Minibinder mutations against the tyrosine recombinase XerC

Target, XerC from Actinomycetaceae: MRLAARLAVELGLRRGEVACINVDRDLIQGAGGAALVVHGKGDKTRLVPLTDSLAGELRRFSGFVFPGQDGGHVSAAWLGRLVSRAMPDGVTMHALRHRFTTRAYRATHDLVALQKVLGHASPETTLVYLQLADDSLRRVIEAAA

Starting binder: MTKKEKAERIIRRAKRRHHRIILRYIEAGADLDKDSPEFKRMMAEQKAVVKERKRELKRVRAQ

Computed backbone of the complex, before any changes:
């Protein structure tokens, strides 16, 4: 259960997204390092970069990281209960995902990137961010002057 | 202050308000799903910051 908690707190994954990880399907090696294909709501997927440490731990598995009894994977609810029983003070996977969200925003101030990692990207957020926080387009124009 | 300096202050203040709002919602445990009521409330506050900044900049240009 330590690995499930790491995935929630280091990558911001939901318990259902953790429960279904299959390293043969989902672990990808790119030019910049390892990444995980995260299967979210509605069969949507996203790529989430991995640290070398977390990638190394995942490489120790084949197939499902959290296997169930019938050749599939554990239920999200069951995984959540096991993690909470194993954690100090009964900390839930939802709380660990929230801890990731808070730390990532404080470190980067980049709501757009954060929503992409969490699987919640929105054009509305992008437009507001570009209006208020991001000068990147202006920097491109000014750099070419 | 020049018009340019006044405008720069207005832009910086709006950027700070933008980040303060996000941090307040995140620290209160808000769900950042685009469909959540908490996220929608946060975005309404962000749009108000955009409107106020536009109004303030228009006043500076008119001086």
């Amino acid at each position: 259960m330590r690995l499930a908690a790491r995935l929630a707190v280091e990558l911001g994954l939901r318990r259902g997204e953790v429960a279904c990880i299959n390293v043969d399907r989902d672990l990808i090696q790119g030019a910049g390092g390892a990444a995980l294909v995260v299967h979210g709501k509605g069969d949507k997927t996203r790529l989430v970069p991995l640290t070398d440490s977390l990638a190394g731990e995942l490489r120790r598995f084949s197939g499902f990281v959290f296997p169930g009894q019938d050749g599939g994977h554990v239920s999200a609810a069951w995984l959540g209960r096991l993690v909470s029983r194993a954690m100090p003070d009964g900390v839930t996977m939802h709380a660990l995902r929230h801890r990731f969200t808070t730390r990532a925003y404080r470190a980067t101030h980049d709501l757009v990137a954060l929503q992409k990692v969490l699987g919640h990207a929105s054009p509305e957020t992008t437009l507001v961010y570009l209006q208020l926080a991001d000068d990147s387009l202006r920097r491109v124009i000014e750099a070419a002057a | 202050m020049t018009k340019k300096e006044k405008a720069e202050r207005i832009i910086r203040r709006a950027k700070r308000r933008h980040h303060r709002i996000i941090l307040r919602y995140i620290e209160a445990g808000a769900d950042l799903d685009k469909d959540s009521p908490e996220f929608k409330r946060m975005m309404a506050e962000q749009k108000a910051v955009v409107k106020e900044r536009k109004r303030e900049l228009k006043r500076v240009r008119a001086q």

All structures and binding outcomes below were predicted by computer, and none was measured.

Trial 1 made K54→R in the binder's second helix, where the lysine had no consistent target contact. Predicted binding was essentially unchanged, so the starting design remained the template for further mutations. The arginine only grazed target Q131, probably too peripheral a contact to matter.

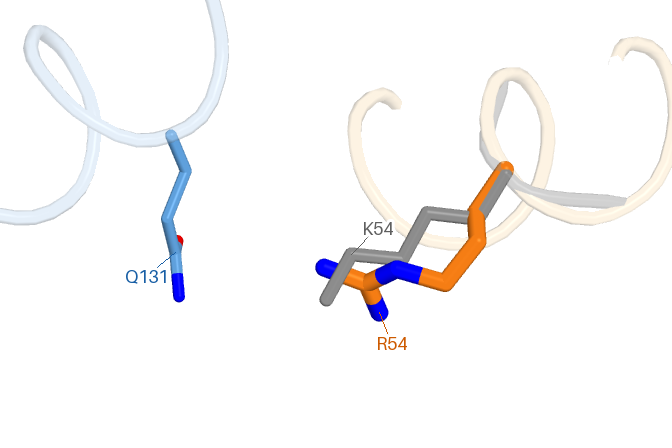
K54→R near target Q131, with the old binder overlaid on the new pose, the old side chain gray, the new one orange and target residues blue. Only one of the repeated predictions is pictured each time, with dashes for its possible hydrogen bonds; the text follows the consensus of the predictions, so the two can differ.

Trial 2 made V50→I in the second helix, where valine rested against target Q131 and L132. The variant scored level with the template and was set aside. Isoleucine kept those contacts and reached target V128, but the added hydrophobic surface apparently offered little.

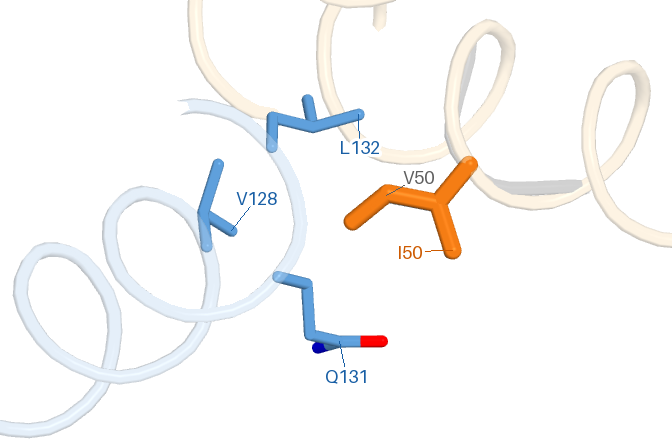
V50→I beside target V128, Q131 and L132.

Trial 3 made L32→Q in the loop between the binder's helices, where the leucine backbone hydrogen-bonded to target Q115. Predicted binding was much weaker. The variant could not be placed reliably on the target. Since glutamine could supply the same backbone bond, the loss suggested that leucine's nonpolar side chain mattered.

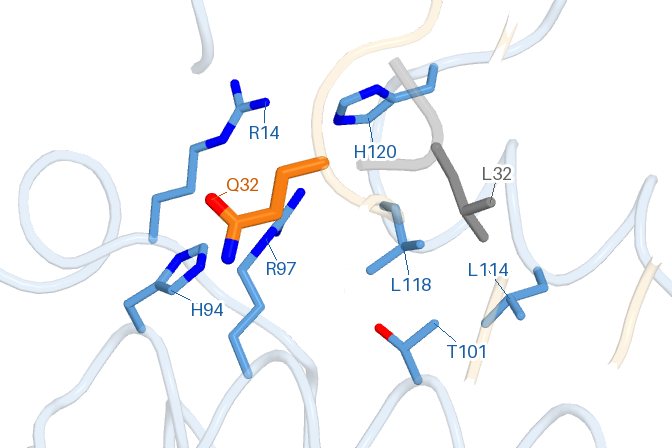
L32→Q overlaid on the earlier pose, near target T101, L114, L118 and H120.

Trial 4 made I22→M in the first helix, where isoleucine lay against target Y105 and L111. This was a poorer predicted binder than the template. No dependable pose emerged, though a longer, more flexible side chain may have fitted this hydrophobic patch less well than a branched one.

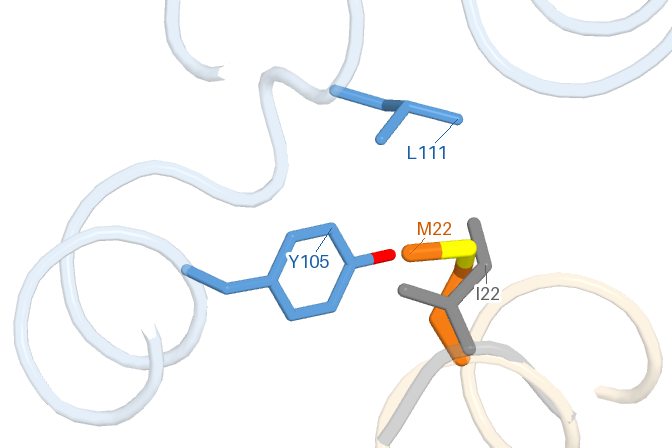
I22→M beside target Y105 and L111.

Trial 5 made I26→V/V49→I. In the first helix, binder I26 contacted target T101, T102 and Y105, and its backbone hydrogen-bonded to H98; in the second, binder V49 touched target L132. The pair ranked about even with the template and was not kept. V26 held only the threonines, and I49 had no consistent contact. Those losses did not explain the unchanged ranking.

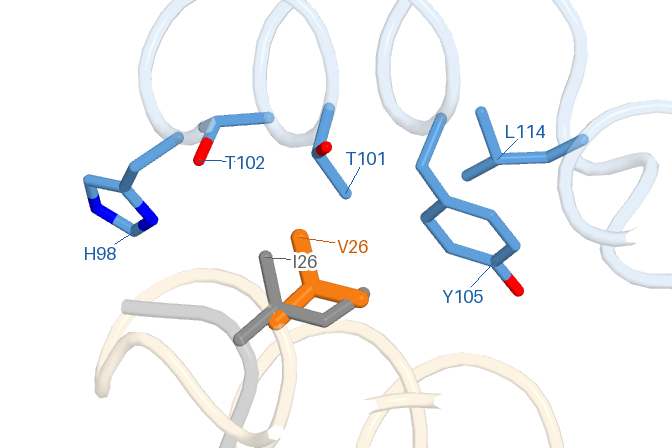
I26→V among target H98, T101, T102 and Y105.

Trial 6 made H18→M/R53→S, in the first and second helices respectively. Both original residues touched target L132, and the arginine also hydrogen-bonded to the backbone of target Q131. The variant outperformed the template in silico and replaced it. M18 lay against target Y129 and L132, while S53 only brushed L132. Elsewhere, binder Q46 gained a hydrogen bond to target Y129. Methionine plausibly suited this aromatic and aliphatic surface, but neither mutation was tested alone.

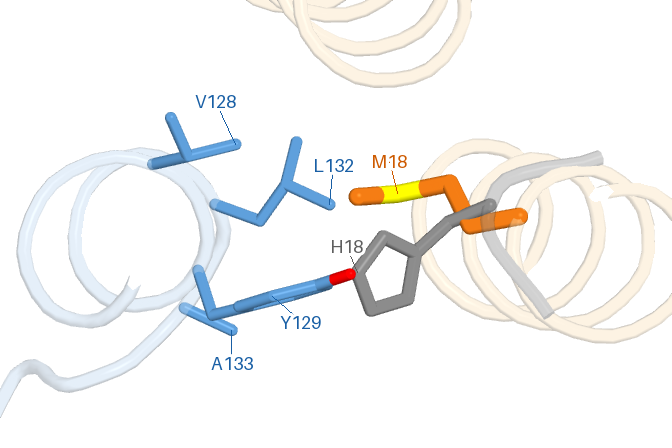
H18→M near target V128, Y129, L132 and A133.

Trial 7 made V50→Y, at the valine still touching target Q131 and L132. It scored below the new template. Tyrosine retained these contacts and added a hydrogen bond to target D135, so the contacts gave no clear explanation. A site that tolerated isoleucine may have been less suited to a bulky ring.

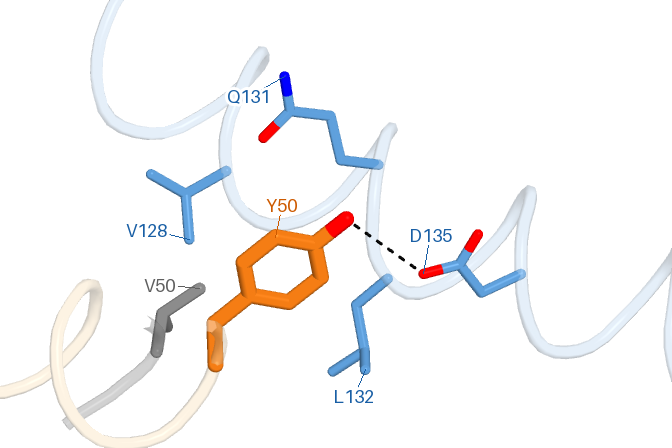
V50→Y beside target V128, Q131, L132 and D135.

Trial 8 made I26→E, where isoleucine now sat against target T102 and Y105 and kept its backbone bond to H98. The variant ranked far worse. No trustworthy pose was found. Since valine had been tolerated in trial 5, a likely cause was the cost of burying a charge at a largely nonpolar contact.

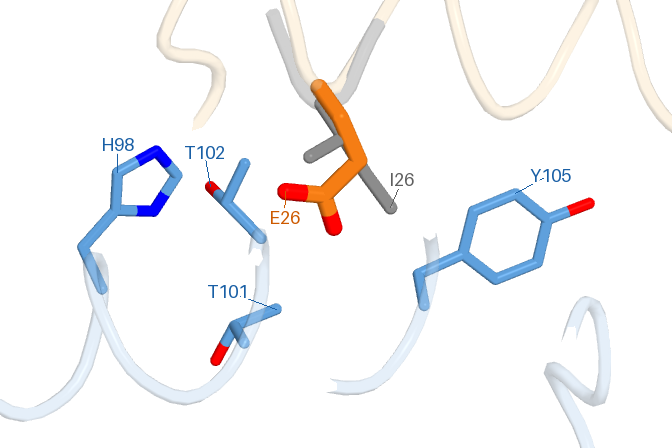
I26→E overlaid on the earlier pose, with target H98, T101, T102 and Y105.

Trial 9 made A14→S in the first helix, where alanine lightly touched target L132. Predicted binding held steady, and the template was retained. Serine made the same glancing contact, suggesting that either small residue fitted this edge of the interface.

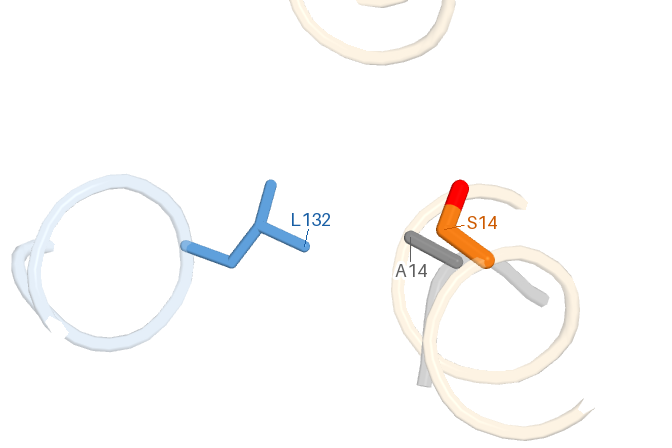
A14→S near target L132.

Trial 10 made L32→H/K34→Y in the loop. The leucine rested on target T101, while the lysine skimmed target H120, A121 and S122. The pair was a much poorer predicted binder. Its placement was uncertain. A polar replacement for L32 echoed trial 3, although the tyrosine could also have contributed.

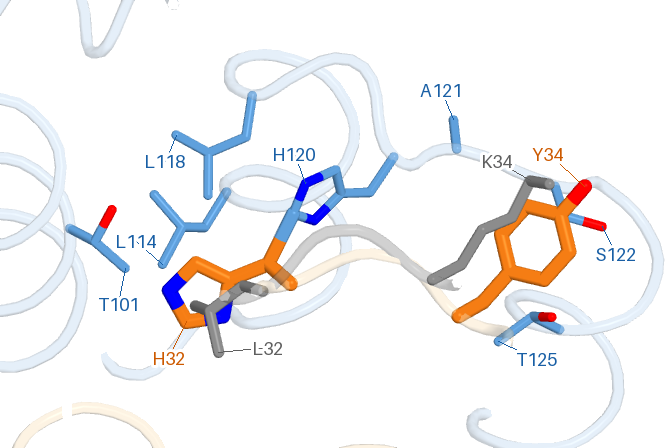
L32→H/K34→Y near target T101, L114, L118, H120 and S122.

Trial 11 made K34→P alone, at the same lysine bordering target H120, A121 and S122. Predicted binding was much stronger, and this variant became the template. Proline settled against target H120 and S122, and binder L32 gained contacts with target L111 and L114. Proline restricts backbone motion, so it may have held the loop in a shape that seated the leucine more fully.

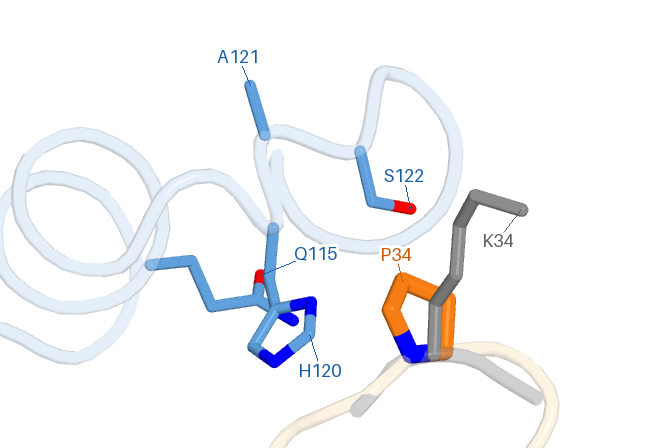
K34→P beside target Q115, H120, A121 and S122.

Trial 12 repeated K54→R, with the lysine now just reaching target Q131. It scored about the same as the template and was dropped. Arginine formed a hydrogen bond to the Q131 backbone, perhaps worth little at an edge where water could compete.

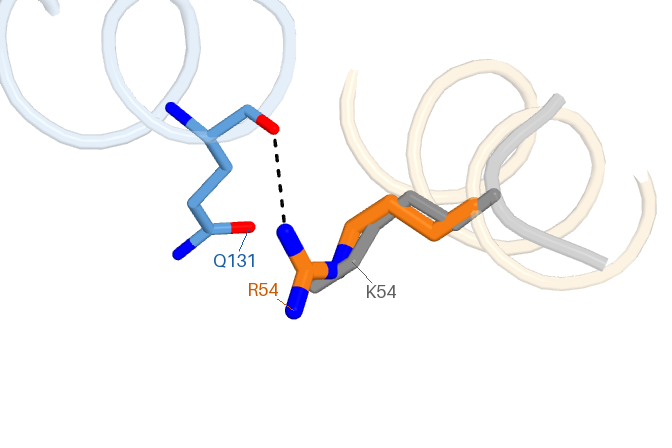
K54→R beside target Q131.

Trial 13 made Q46→L in the second helix, where glutamine hydrogen-bonded to target Y129. The variant was a better predicted binder and became the template. Leucine only brushed target L111 and V128, while binder M43 and K47 gained packing against target E124. A nonpolar residue that favors helices may have suited these surroundings or steadied the helix; its own light contacts hardly accounted for the gain.

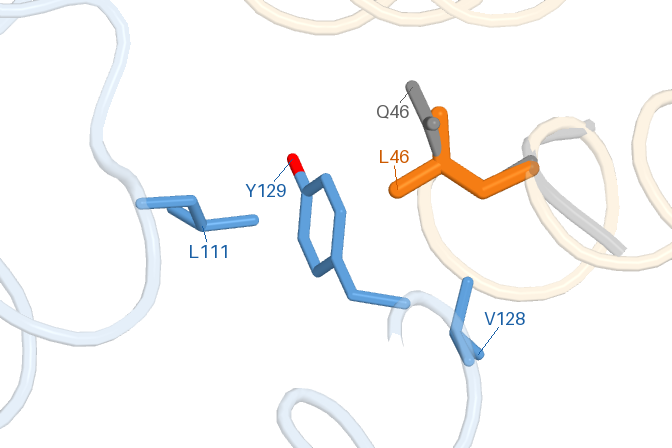
Q46→L among target L111, V128 and Y129.

Trial 14 made D31→W/D33→V in the loop, where D31 grazed target H120 and D33 lay against it. The pair scored far below the template. Tryptophan contacted target H94, R97 and H98, hydrogen-bonding to H94 and, through its backbone, to H120. Valine kept the H120 contact. However, binder L32 lost target T101 and L118, and binder M43 lost target T125. The new contacts may have come at the expense of the loop's fit, though neither mutation could be blamed individually.

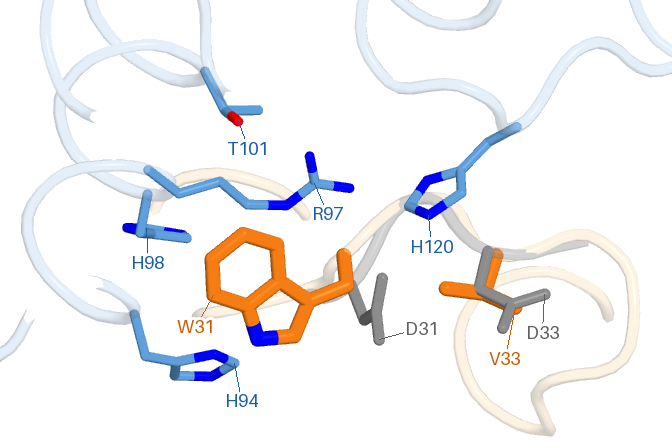
D31→W/D33→V near target H94, R97, H98 and H120.

Trial 15 made H19→M/M43→D. In the first helix, the histidine hydrogen-bonded to target Y105 and leaned on Y105 and H109; in the second, the methionine covered target E124, T125 and V128. The variant underperformed heavily in silico. It yielded no reliable pose. Aspartate could have removed hydrophobic contact and repelled target E124, while M19 could not reproduce histidine's hydrogen bonding, but these effects were not separated.

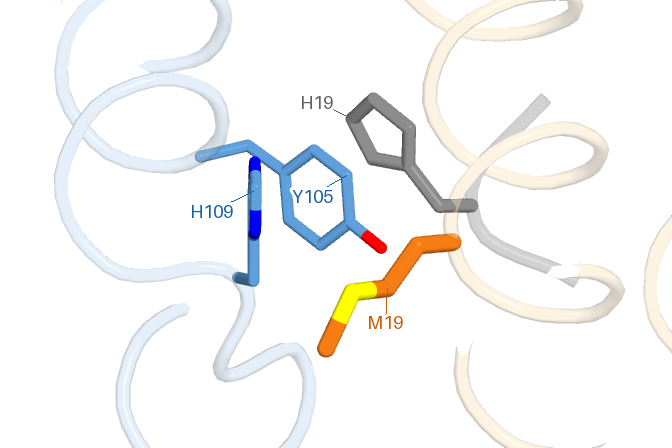
H19→M beside target Y105 and H109.

Trial 16 made L23→V/L32→Q. Binder L23, in the first helix, touched target Y105. Binder L32 nestled among target T101, L111, L114 and L118, with its backbone bonded to Q115. The variant ranked far worse than the template. V23 still met Y105, but Q32 made only faint contacts around the leucine's former site. Together with trial 3, this pointed to glutamine being a poor match for that hydrophobic pocket, leaving the effect of V23 unknown.

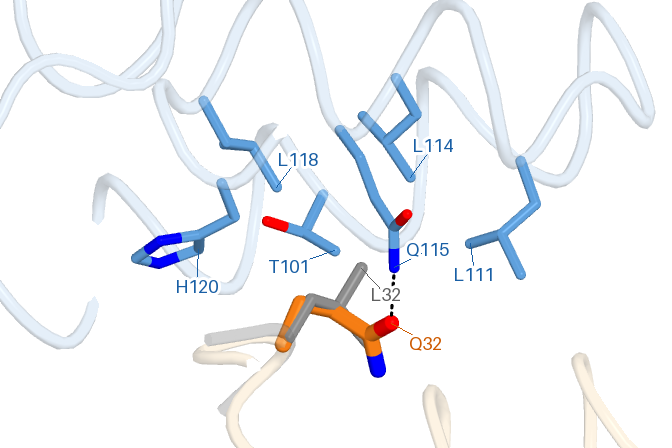
L32→Q among target T101, L111, L114, Q115 and L118.

The best design came from trial 13 and carried H18→M/K34→P/Q46→L/R53→S. It had a confidently modelled interface and was a far better predicted binder than the starting design.

Final binder: MTKKEKAERIIRRAKRRMHRIILRYIEAGADLDPDSPEFKRMMAELKAVVKESKRELKRVRAQ

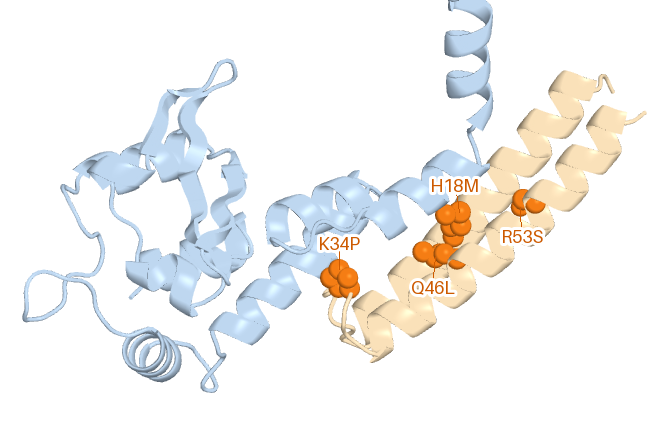
The final complex, with the target pale blue, the binder pale orange and the side chains of H18→M/K34→P/Q46→L/R53→S as orange spheres.

Against this target, the predictions favored a binder loop with leucine at 32, filling the pocket formed by target T101, L111, L114 and L118, and proline at 34 against target H120 and S122. On the binder's first helix, they favored branched nonpolar residues at 22 and 26 near target Y105. Binder H19 and L23 also met that tyrosine, and binder E27 formed a salt bridge with target R106, although their individual contributions were not isolated. Binder M18 and S53 were favored as a pair. On the second helix, leucine was preferred to glutamine at 46, alongside the retained M43 on target V128 and K47 paired with target E124.

The predictions argued against glutamine at binder position 32, glutamate at 26, methionine at 22 and tyrosine at 50, as well as the combinations L32→H/K34→Y, D31→W/D33→V and H19→M/M43→D. Overall, they favored a well-seated loop and snug nonpolar contacts over extra hydrogen bonds at the rim.